A site made of loops and short stretches of helix, where exposed hydrophobic side chains lie beside a serine, histidines and an aspartate, asks a binder to cover nonpolar surface without leaving polar groups stranded. The target presenting this site was a predicted methyltransferase, and the binder was a helical minibinder of 79 residues.

Target sequence: MAKNFFSKVYDLVARIPRGKVTTYGQIAFMLGEPRSARIVGWAMRKAPSHLPCHRVVKKSGELSPDYVFGSSDIQRALLKSEGIIFKKDGHIDMKKYLWDGR

Starting binder sequence: SKMAERKLEFMAKKLVKILRKIRKETKNDAALANKKIRAFKKPAKEFLDTAKKDGLTKSKVYKKLIEEIAGDKGKVLAQ

The predicted pose of the binder on its target:
């Protein structure tokens, strides 16, 4: 166990490709702590600002009202600039854009 | 109102200046970018709060400004 959980979250977030997204729960699952989505959320609030935290969304494809101190409007604009197309209800089509960790 | 829209445009120009300065000063240095991006947080919150207070978050002006700000932030992140 060489790294704390927050560091592992940040390493994983850094790997999310442009034009793809993942969820707080998926990050928790991939790190072997599937019940820790809430703790992933806390890690995201403290994330280094250069990380692509805008690529982390809710399971439904809904944006966070206060993602990483940018606002959902900035998060949406960043994701659109990466080629993500939002559904009418404001959600991301997770079948299309969810990153599988590979 | 036009006065409210001009206020947002001025605030957005300041945010873009901050982001462009950060990008220039931190080219290929992610650790330094992380430290300097903190200067973006408070003015960005003020811009967003002002837009909400003035009822402008659905306006064309706001949407254009958000896209411009996000574009420059994305360039910092792409370093």
């Amino acid at each position: 166990m060489a790294k704390n959980f927050f560091s592992k979250v940040y390493d994983l977030v850094a790997r999310i490709p442009r034009g793809k997204v993942t969820t707080y729960g998926q990050i928790a699952f991939m790190l072997g702590e599937p019940r820790s989505a809430r703790i992933v959320g806390w890690a995201m609030r403290k994330a280094p600002s250069h990380l692509p935290c805008h690529r982390v969304v809710k399971k439904s494809g809904e944006l966070s009202p206060d993602y990483v101190f940018g606002s959902s409007d900035i998060q949406r604009a960043l994701l659109k600039s990466e080629g993500i197309i939002f559904k009418k209800d404001g959600h991301i089509d997770m079948k299309k854009y969810l990153w599988d960790g590979r | 109102s036009k006065m409210a829209e001009r206020k947002l445009e001025f605030m957005a120009k300041k945010l873009v200046k901050i982001l462009r300065k950060i990008r220039k000063e931190t080219k290929n240095d992610a650790a330094l970018a992380n430290k300097k991006i903190r200067a973006f947080k408070k003015p960005a919150k003020e811009f967003l709060d002002t837009a909400k207070k003035d009822g402008l978050t659905k306006s064309k002006v706001y949407k254009k400004l958000i896209e411009e700000i996000a574009g420059d932030k994305g360039k910092v992140l792409a370093q």

All structures and outcomes here came from computational prediction and assessment of the interface, and none was measured.

The site included the target's loop residues Pro48 to Leu51, Phe69 and Ser71, and its helical residues Asp73, Ile74, Ala77 and Leu78. The binder faced them with helices 2 and 3. Each mutant was built on, and compared with, the working design, meaning the best sequence up to that point.

## Mutant 1: Y62R

The binder's Tyr62, on helix 3, lay against the target's Asp73 and hydrogen-bonded to it. Replacing it with arginine was predicted to impair binding severely, and no reliable bound arrangement emerged. Arginine can pair with aspartate, but a flexible charged chain apparently could not stand in for the phenol ring.

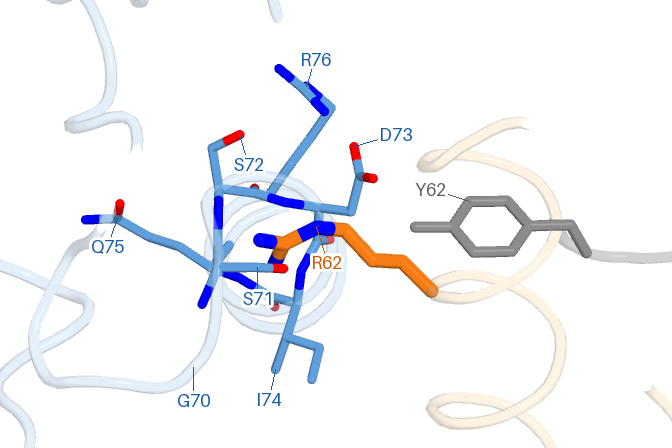
Y62R overlaid on the earlier design's pose near target Asp73 and Ile74, with the old side chain gray, the new one orange and target residues blue. In every panel, a dashed line is a polar contact in that particular model; a bond that most other predictions lack is treated as absent in the text.

## Mutant 2: K41R

On binder helix 2, Lys41 only grazed the target's Ser49. Arginine here was expected to reduce affinity greatly. The complex could not be modelled with confidence, and the slight original contact did not explain why a change that kept the charge cost so much.

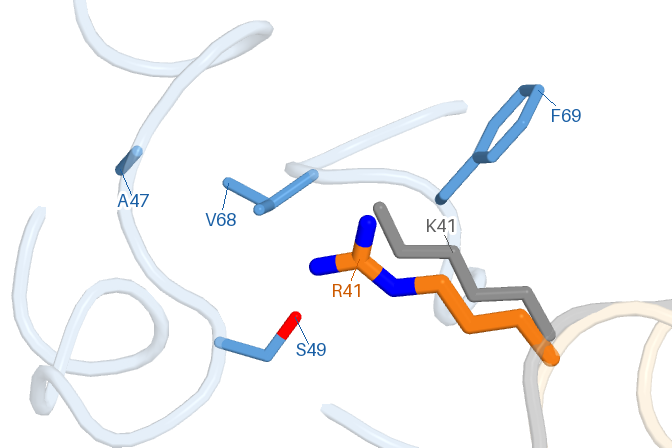
K41R overlaid on the earlier pose, with target Ser49 and Phe69.

## Mutant 3: A30I and I66L

The binder's Ala30, on helix 2, had no consistent target contact, while Ile66, on helix 3, rested against the target's Asp73 and Ile74. Together the mutations were predicted to impair binding sharply, leaving the binder's placement uncertain. Added bulk at 30 or altered branching at 66 could have been responsible.

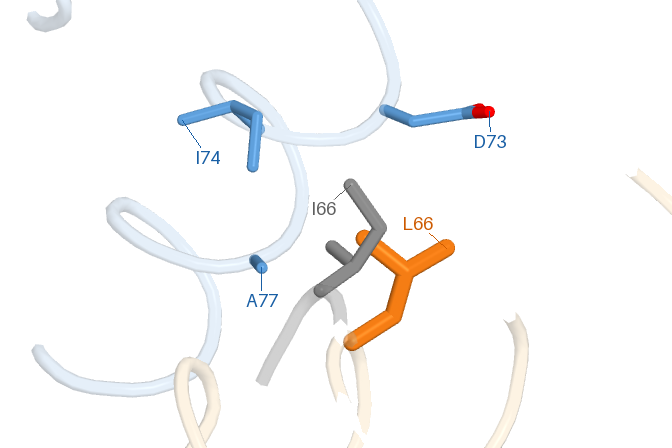
I66L with target Asp73, Ile74 and Ala77.

## Mutant 4: Y62Q

Glutamine replaced the binder's Tyr62, the hydrogen-bond partner of target Asp73. A large reduction in affinity was expected, with no trustworthy model of the complex. An amide can donate a hydrogen bond, but it probably lacked the reach and flat packing surface of tyrosine.

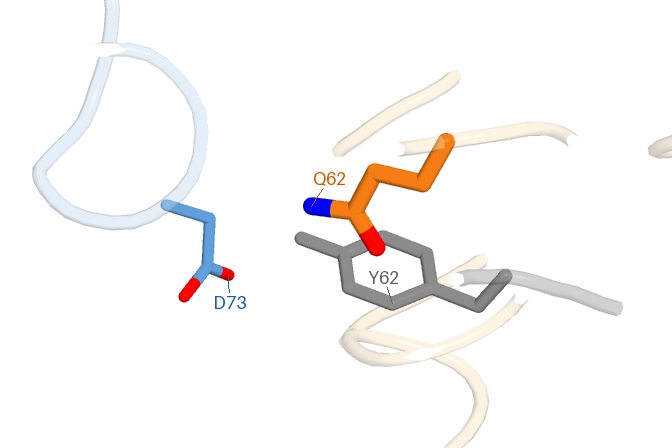
Y62Q superposed on the earlier pose beside target Asp73.

## Mutant 5: N34Y and I66F

Asn34, on binder helix 2, hydrogen-bonded to the backbone of target Ser49 and touched His50, while the binder's Ile66 met target Asp73 and Ile74. Making both aromatic was predicted to impair binding badly. No dependable complex resulted, perhaps because a ring crowded the interface or the backbone bond was lost.

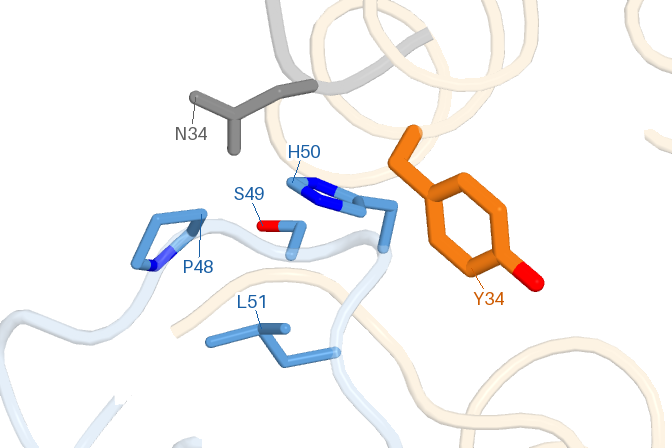
N34Y overlaid on the earlier pose, with target Pro48 to Leu51.

## Mutant 6: Y62H and G74I

Histidine replaced the binder's Tyr62 opposite target Asp73, and isoleucine replaced Gly74, a helix 3 residue that brushed target Arg18 and Leu78. The pair was expected to reduce affinity steeply, and the binding geometry was unresolved. The shorter ring, the new bulk or both may have contributed.

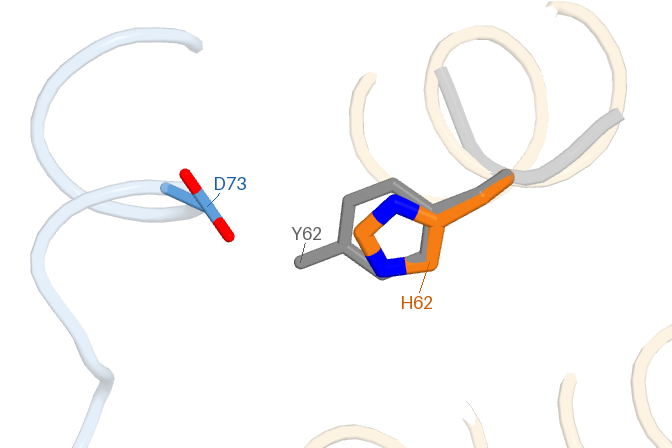
Y62H placed on the earlier pose next to target Asp73.

## Mutant 7: Y62N and L77T

Two residues of binder helix 3 were shortened: Tyr62, which bonded to target Asp73, and Leu77, which leaned on target His50. Binding was predicted to be heavily impaired, with no convincing docked structure. The smaller polar side chains may have loosened both ends of the helix, though their effects could not be separated.

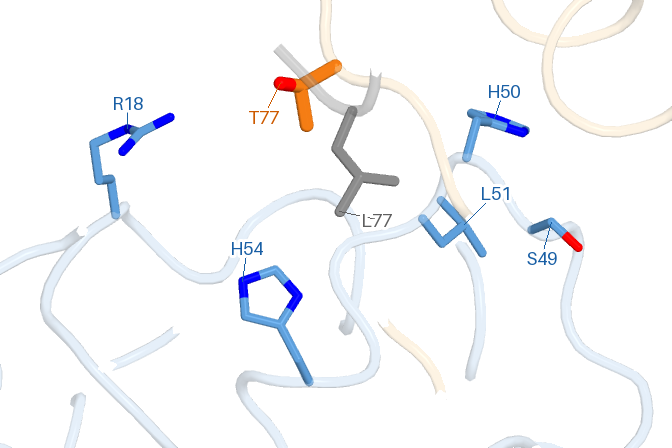
L77T overlaid on the earlier pose, with target Arg18, His50 and His54.

## Mutant 8: I66F

Phenylalanine alone replaced the binder's Ile66, which contacted target Asp73 and Ile74. This was expected to reduce affinity markedly, and the binder could not be placed reliably. The mutation thus did harm without N34Y, plausibly because the ring was too large for the space.

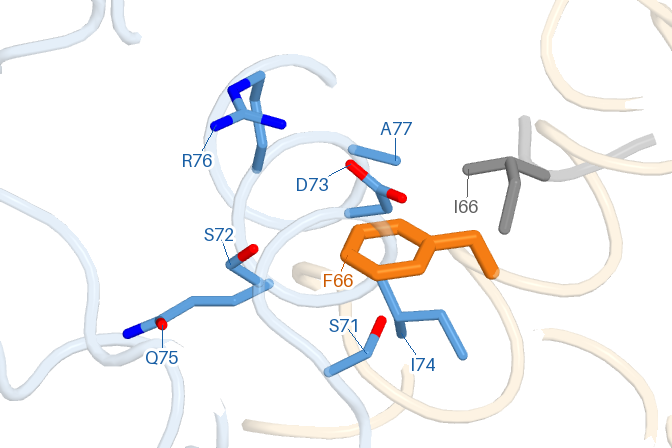
I66F superposed on the earlier pose, with target Asp73, Ile74 and Ala77.

## Mutant 9: Y62K

Lysine took the place of the binder's Tyr62, facing target Asp73. The prediction was a severe impairment of binding, without a credible bound structure. As with arginine, a complementary charge seemed a poor exchange for a rigid ring carrying a hydroxyl.

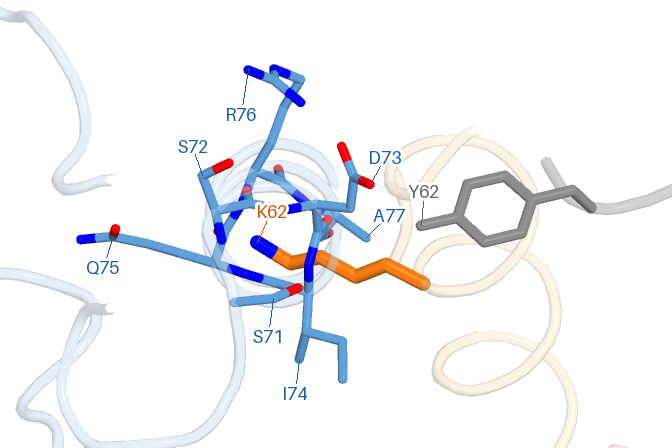
Y62K overlaid on the earlier pose along target Ser71 to Ala77.

## Mutant 10: I37M and A70L

Ile37, on binder helix 2, sat against target Ser49, and Ala70, on helix 3, against target Ala77 and Leu78. Lengthening both was expected to reduce affinity greatly, and no well-defined complex emerged. Leucine may have pushed the facing helices apart, although methionine could also have been at fault.

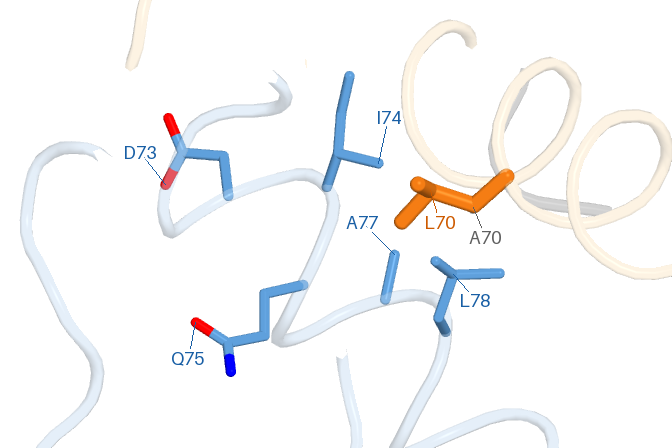
A70L placed on the earlier pose, with target Ile74, Ala77 and Leu78.

## Mutant 11: I37L

The binder's Ile37, in contact with target Ser49, became its isomer leucine. The change was predicted to improve binding greatly, and this mutant became the working design. Leu37 kept the Ser49 contact and also reached target His50. Moving the branch one carbon outward probably fitted the same volume better to the loop, and leucine also tends to favor helices.

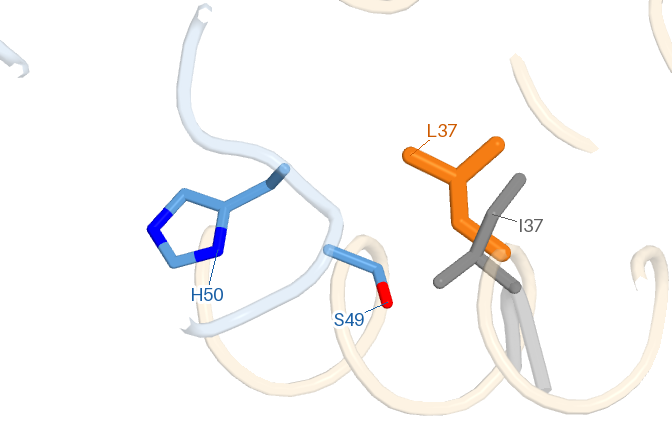
I37L with target Ser49 and His50.

## Mutant 12: L37F and Y62S

Phenylalanine replaced the binder's Leu37, which spanned target Ser49 and His50, and serine replaced Tyr62, the partner of target Asp73. Affinity was expected to fall far below that of the working design, and the bound position was uncertain. Crowding at 37 and a hydroxyl with too little reach at 62 were both plausible causes.

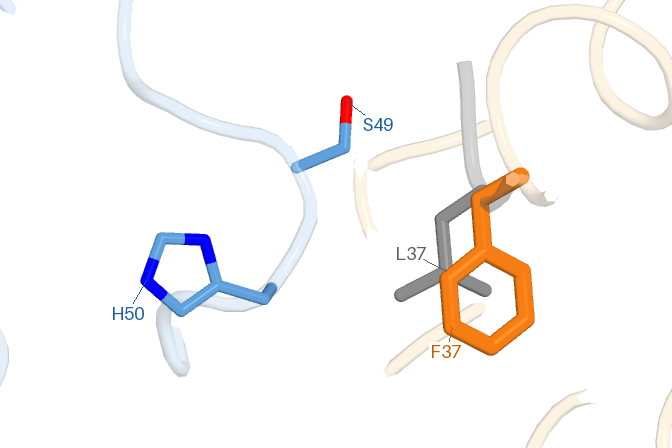
L37F overlaid on the earlier pose beside target Ser49 and His50.

## Mutant 13: F10R and K73L

Phe10, on binder helix 1, made no lasting contact with the target, whereas Lys73, on helix 3, lay against target Phe69. The two mutations were expected to enhance affinity, and both joined I37L in the working design.

Arg10 stayed out of the interface, while Leu73 touched target Phe69 and Leu78. The binder's Leu48 also recovered a contact with target Ile74 seen in the starting design. A nonpolar leucine likely suited this hydrophobic patch better than lysine, but neither mutation was tested alone.

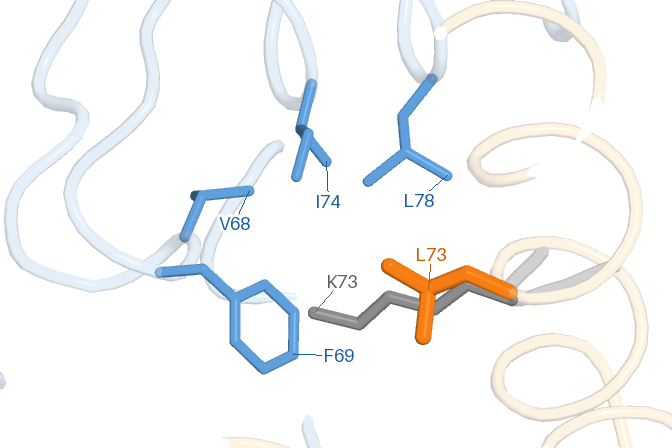
K73L with target Phe69, Ile74 and Leu78.

## Mutant 14: A30M and K41Y

In the working design, the binder's Ala30 now touched target His50, and its Lys41 hydrogen-bonded to target Ser49 and lay along Phe69. Enlarging both was predicted to impair binding strongly. Yet Met30 still met His50, and Tyr41 kept both interactions while adding packing against Ser49, so the contacts did not account for the loss.

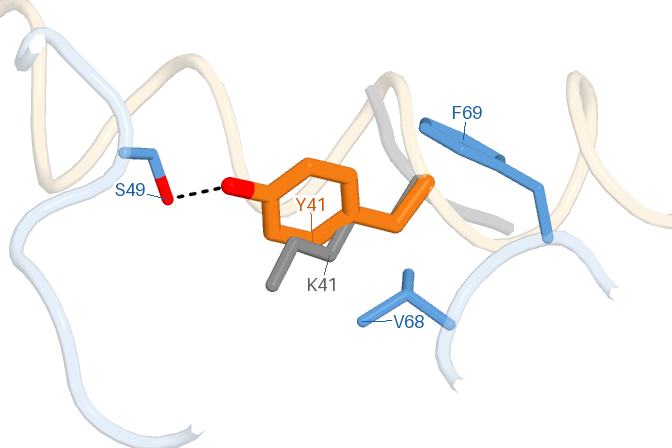
K41Y with target Ser49, Val68 and Phe69.

## Mutant 15: A70G

Glycine removed the methyl group with which the binder's Ala70 touched target Ala77 and Leu78. That was expected to reduce affinity drastically, and no reliable complex was obtained. Lost packing and a more flexible helix 3 were the likely reasons.

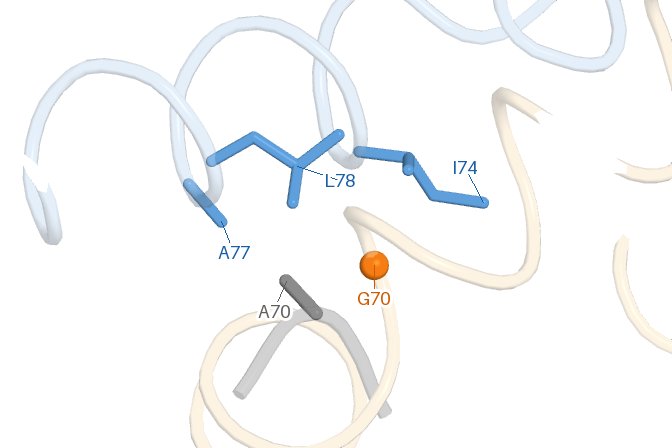
A70G superposed on the earlier pose, with target Ile74, Ala77 and Leu78.

## Mutant 16: L37A

The binder's Leu37, lying across target Ser49 and His50, was trimmed to alanine. A major impairment of binding was predicted. Ala37 only skimmed Ser49 and no longer met His50, suggesting that this position needed enough length to cover the loop.

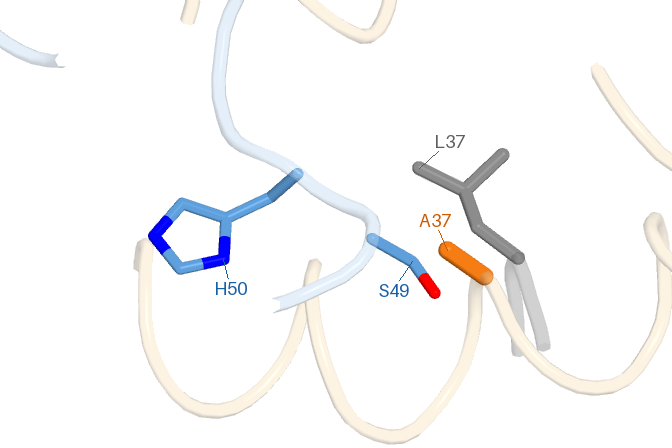
L37A with target Ser49 and His50.

## Mutant 17: R38S and A44D

Both binder residues sat on helix 2 at the fringe of the interface, Arg38 lightly touching target Ser49 and Ala44 just reaching target Phe69. Changing them was expected to reduce affinity substantially. Ser38 had no persistent contact, Asp44 grazed target Phe69, Gly70 and Ile74, and the binder's Leu48 lost its packing against Ile74. A carboxylate beside hydrophobic surface may have been costly, though R38S could have shared the blame.

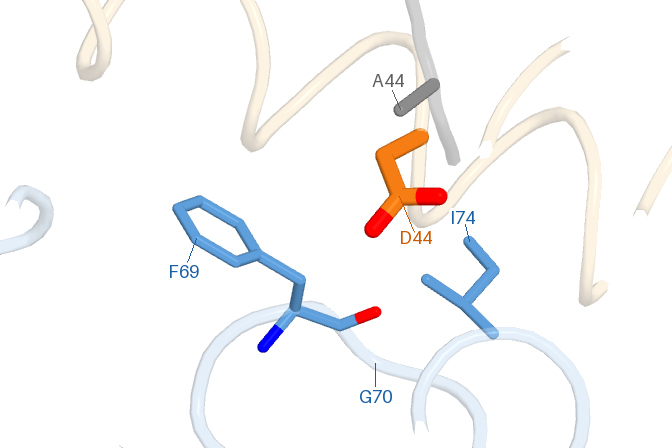
A44D with target Phe69, Gly70 and Ile74.

## The best design and what the target favored

Mutant 13, carrying F10R, I37L and K73L, ranked highest and was predicted to bind far better than the starting design.

Final binder sequence: SKMAERKLERMAKKLVKILRKIRKETKNDAALANKKLRAFKKPAKEFLDTAKKDGLTKSKVYKKLIEEIAGDLGKVLAQ

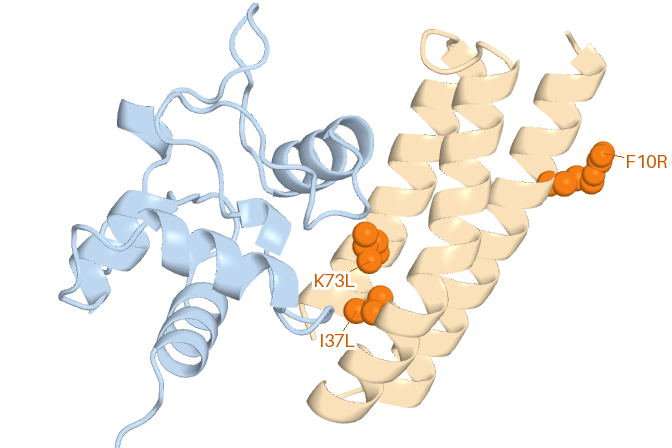
The whole final complex, with the target pale blue, the binder pale orange and side chains that differ from the start as orange spheres.

At the target's Ser49 and His50, the predictions favored leucine at binder position 37 over isoleucine or alanine. Around it, the binder's Asn34 and Lys41 hydrogen-bonded to Ser49, and its Ala30 and Leu77 contacted His50.

Along the target helix from Asp73 to Leu78, they favored tyrosine at binder position 62 for both packing and hydrogen bonding, isoleucine at 66 and a small alanine at 70. The hydrophobic surface of target Phe69, Ile74 and Leu78 was covered by the binder's Phe40, Leu48 and Leu73, the last supported only in combination with F10R.

The single mutations that the predictions argued against were a positive charge or glutamine at binder position 62, phenylalanine at 66, glycine at 70, alanine at 37 and arginine at 41. Extra bulk at 30, 34, 70 or 74 and an acid at 44 also looked risky, though only in paired mutations. Overall, the models favored closely fitting aliphatic side chains, with the hydrogen bonds to target Ser49 and Asp73 preserved.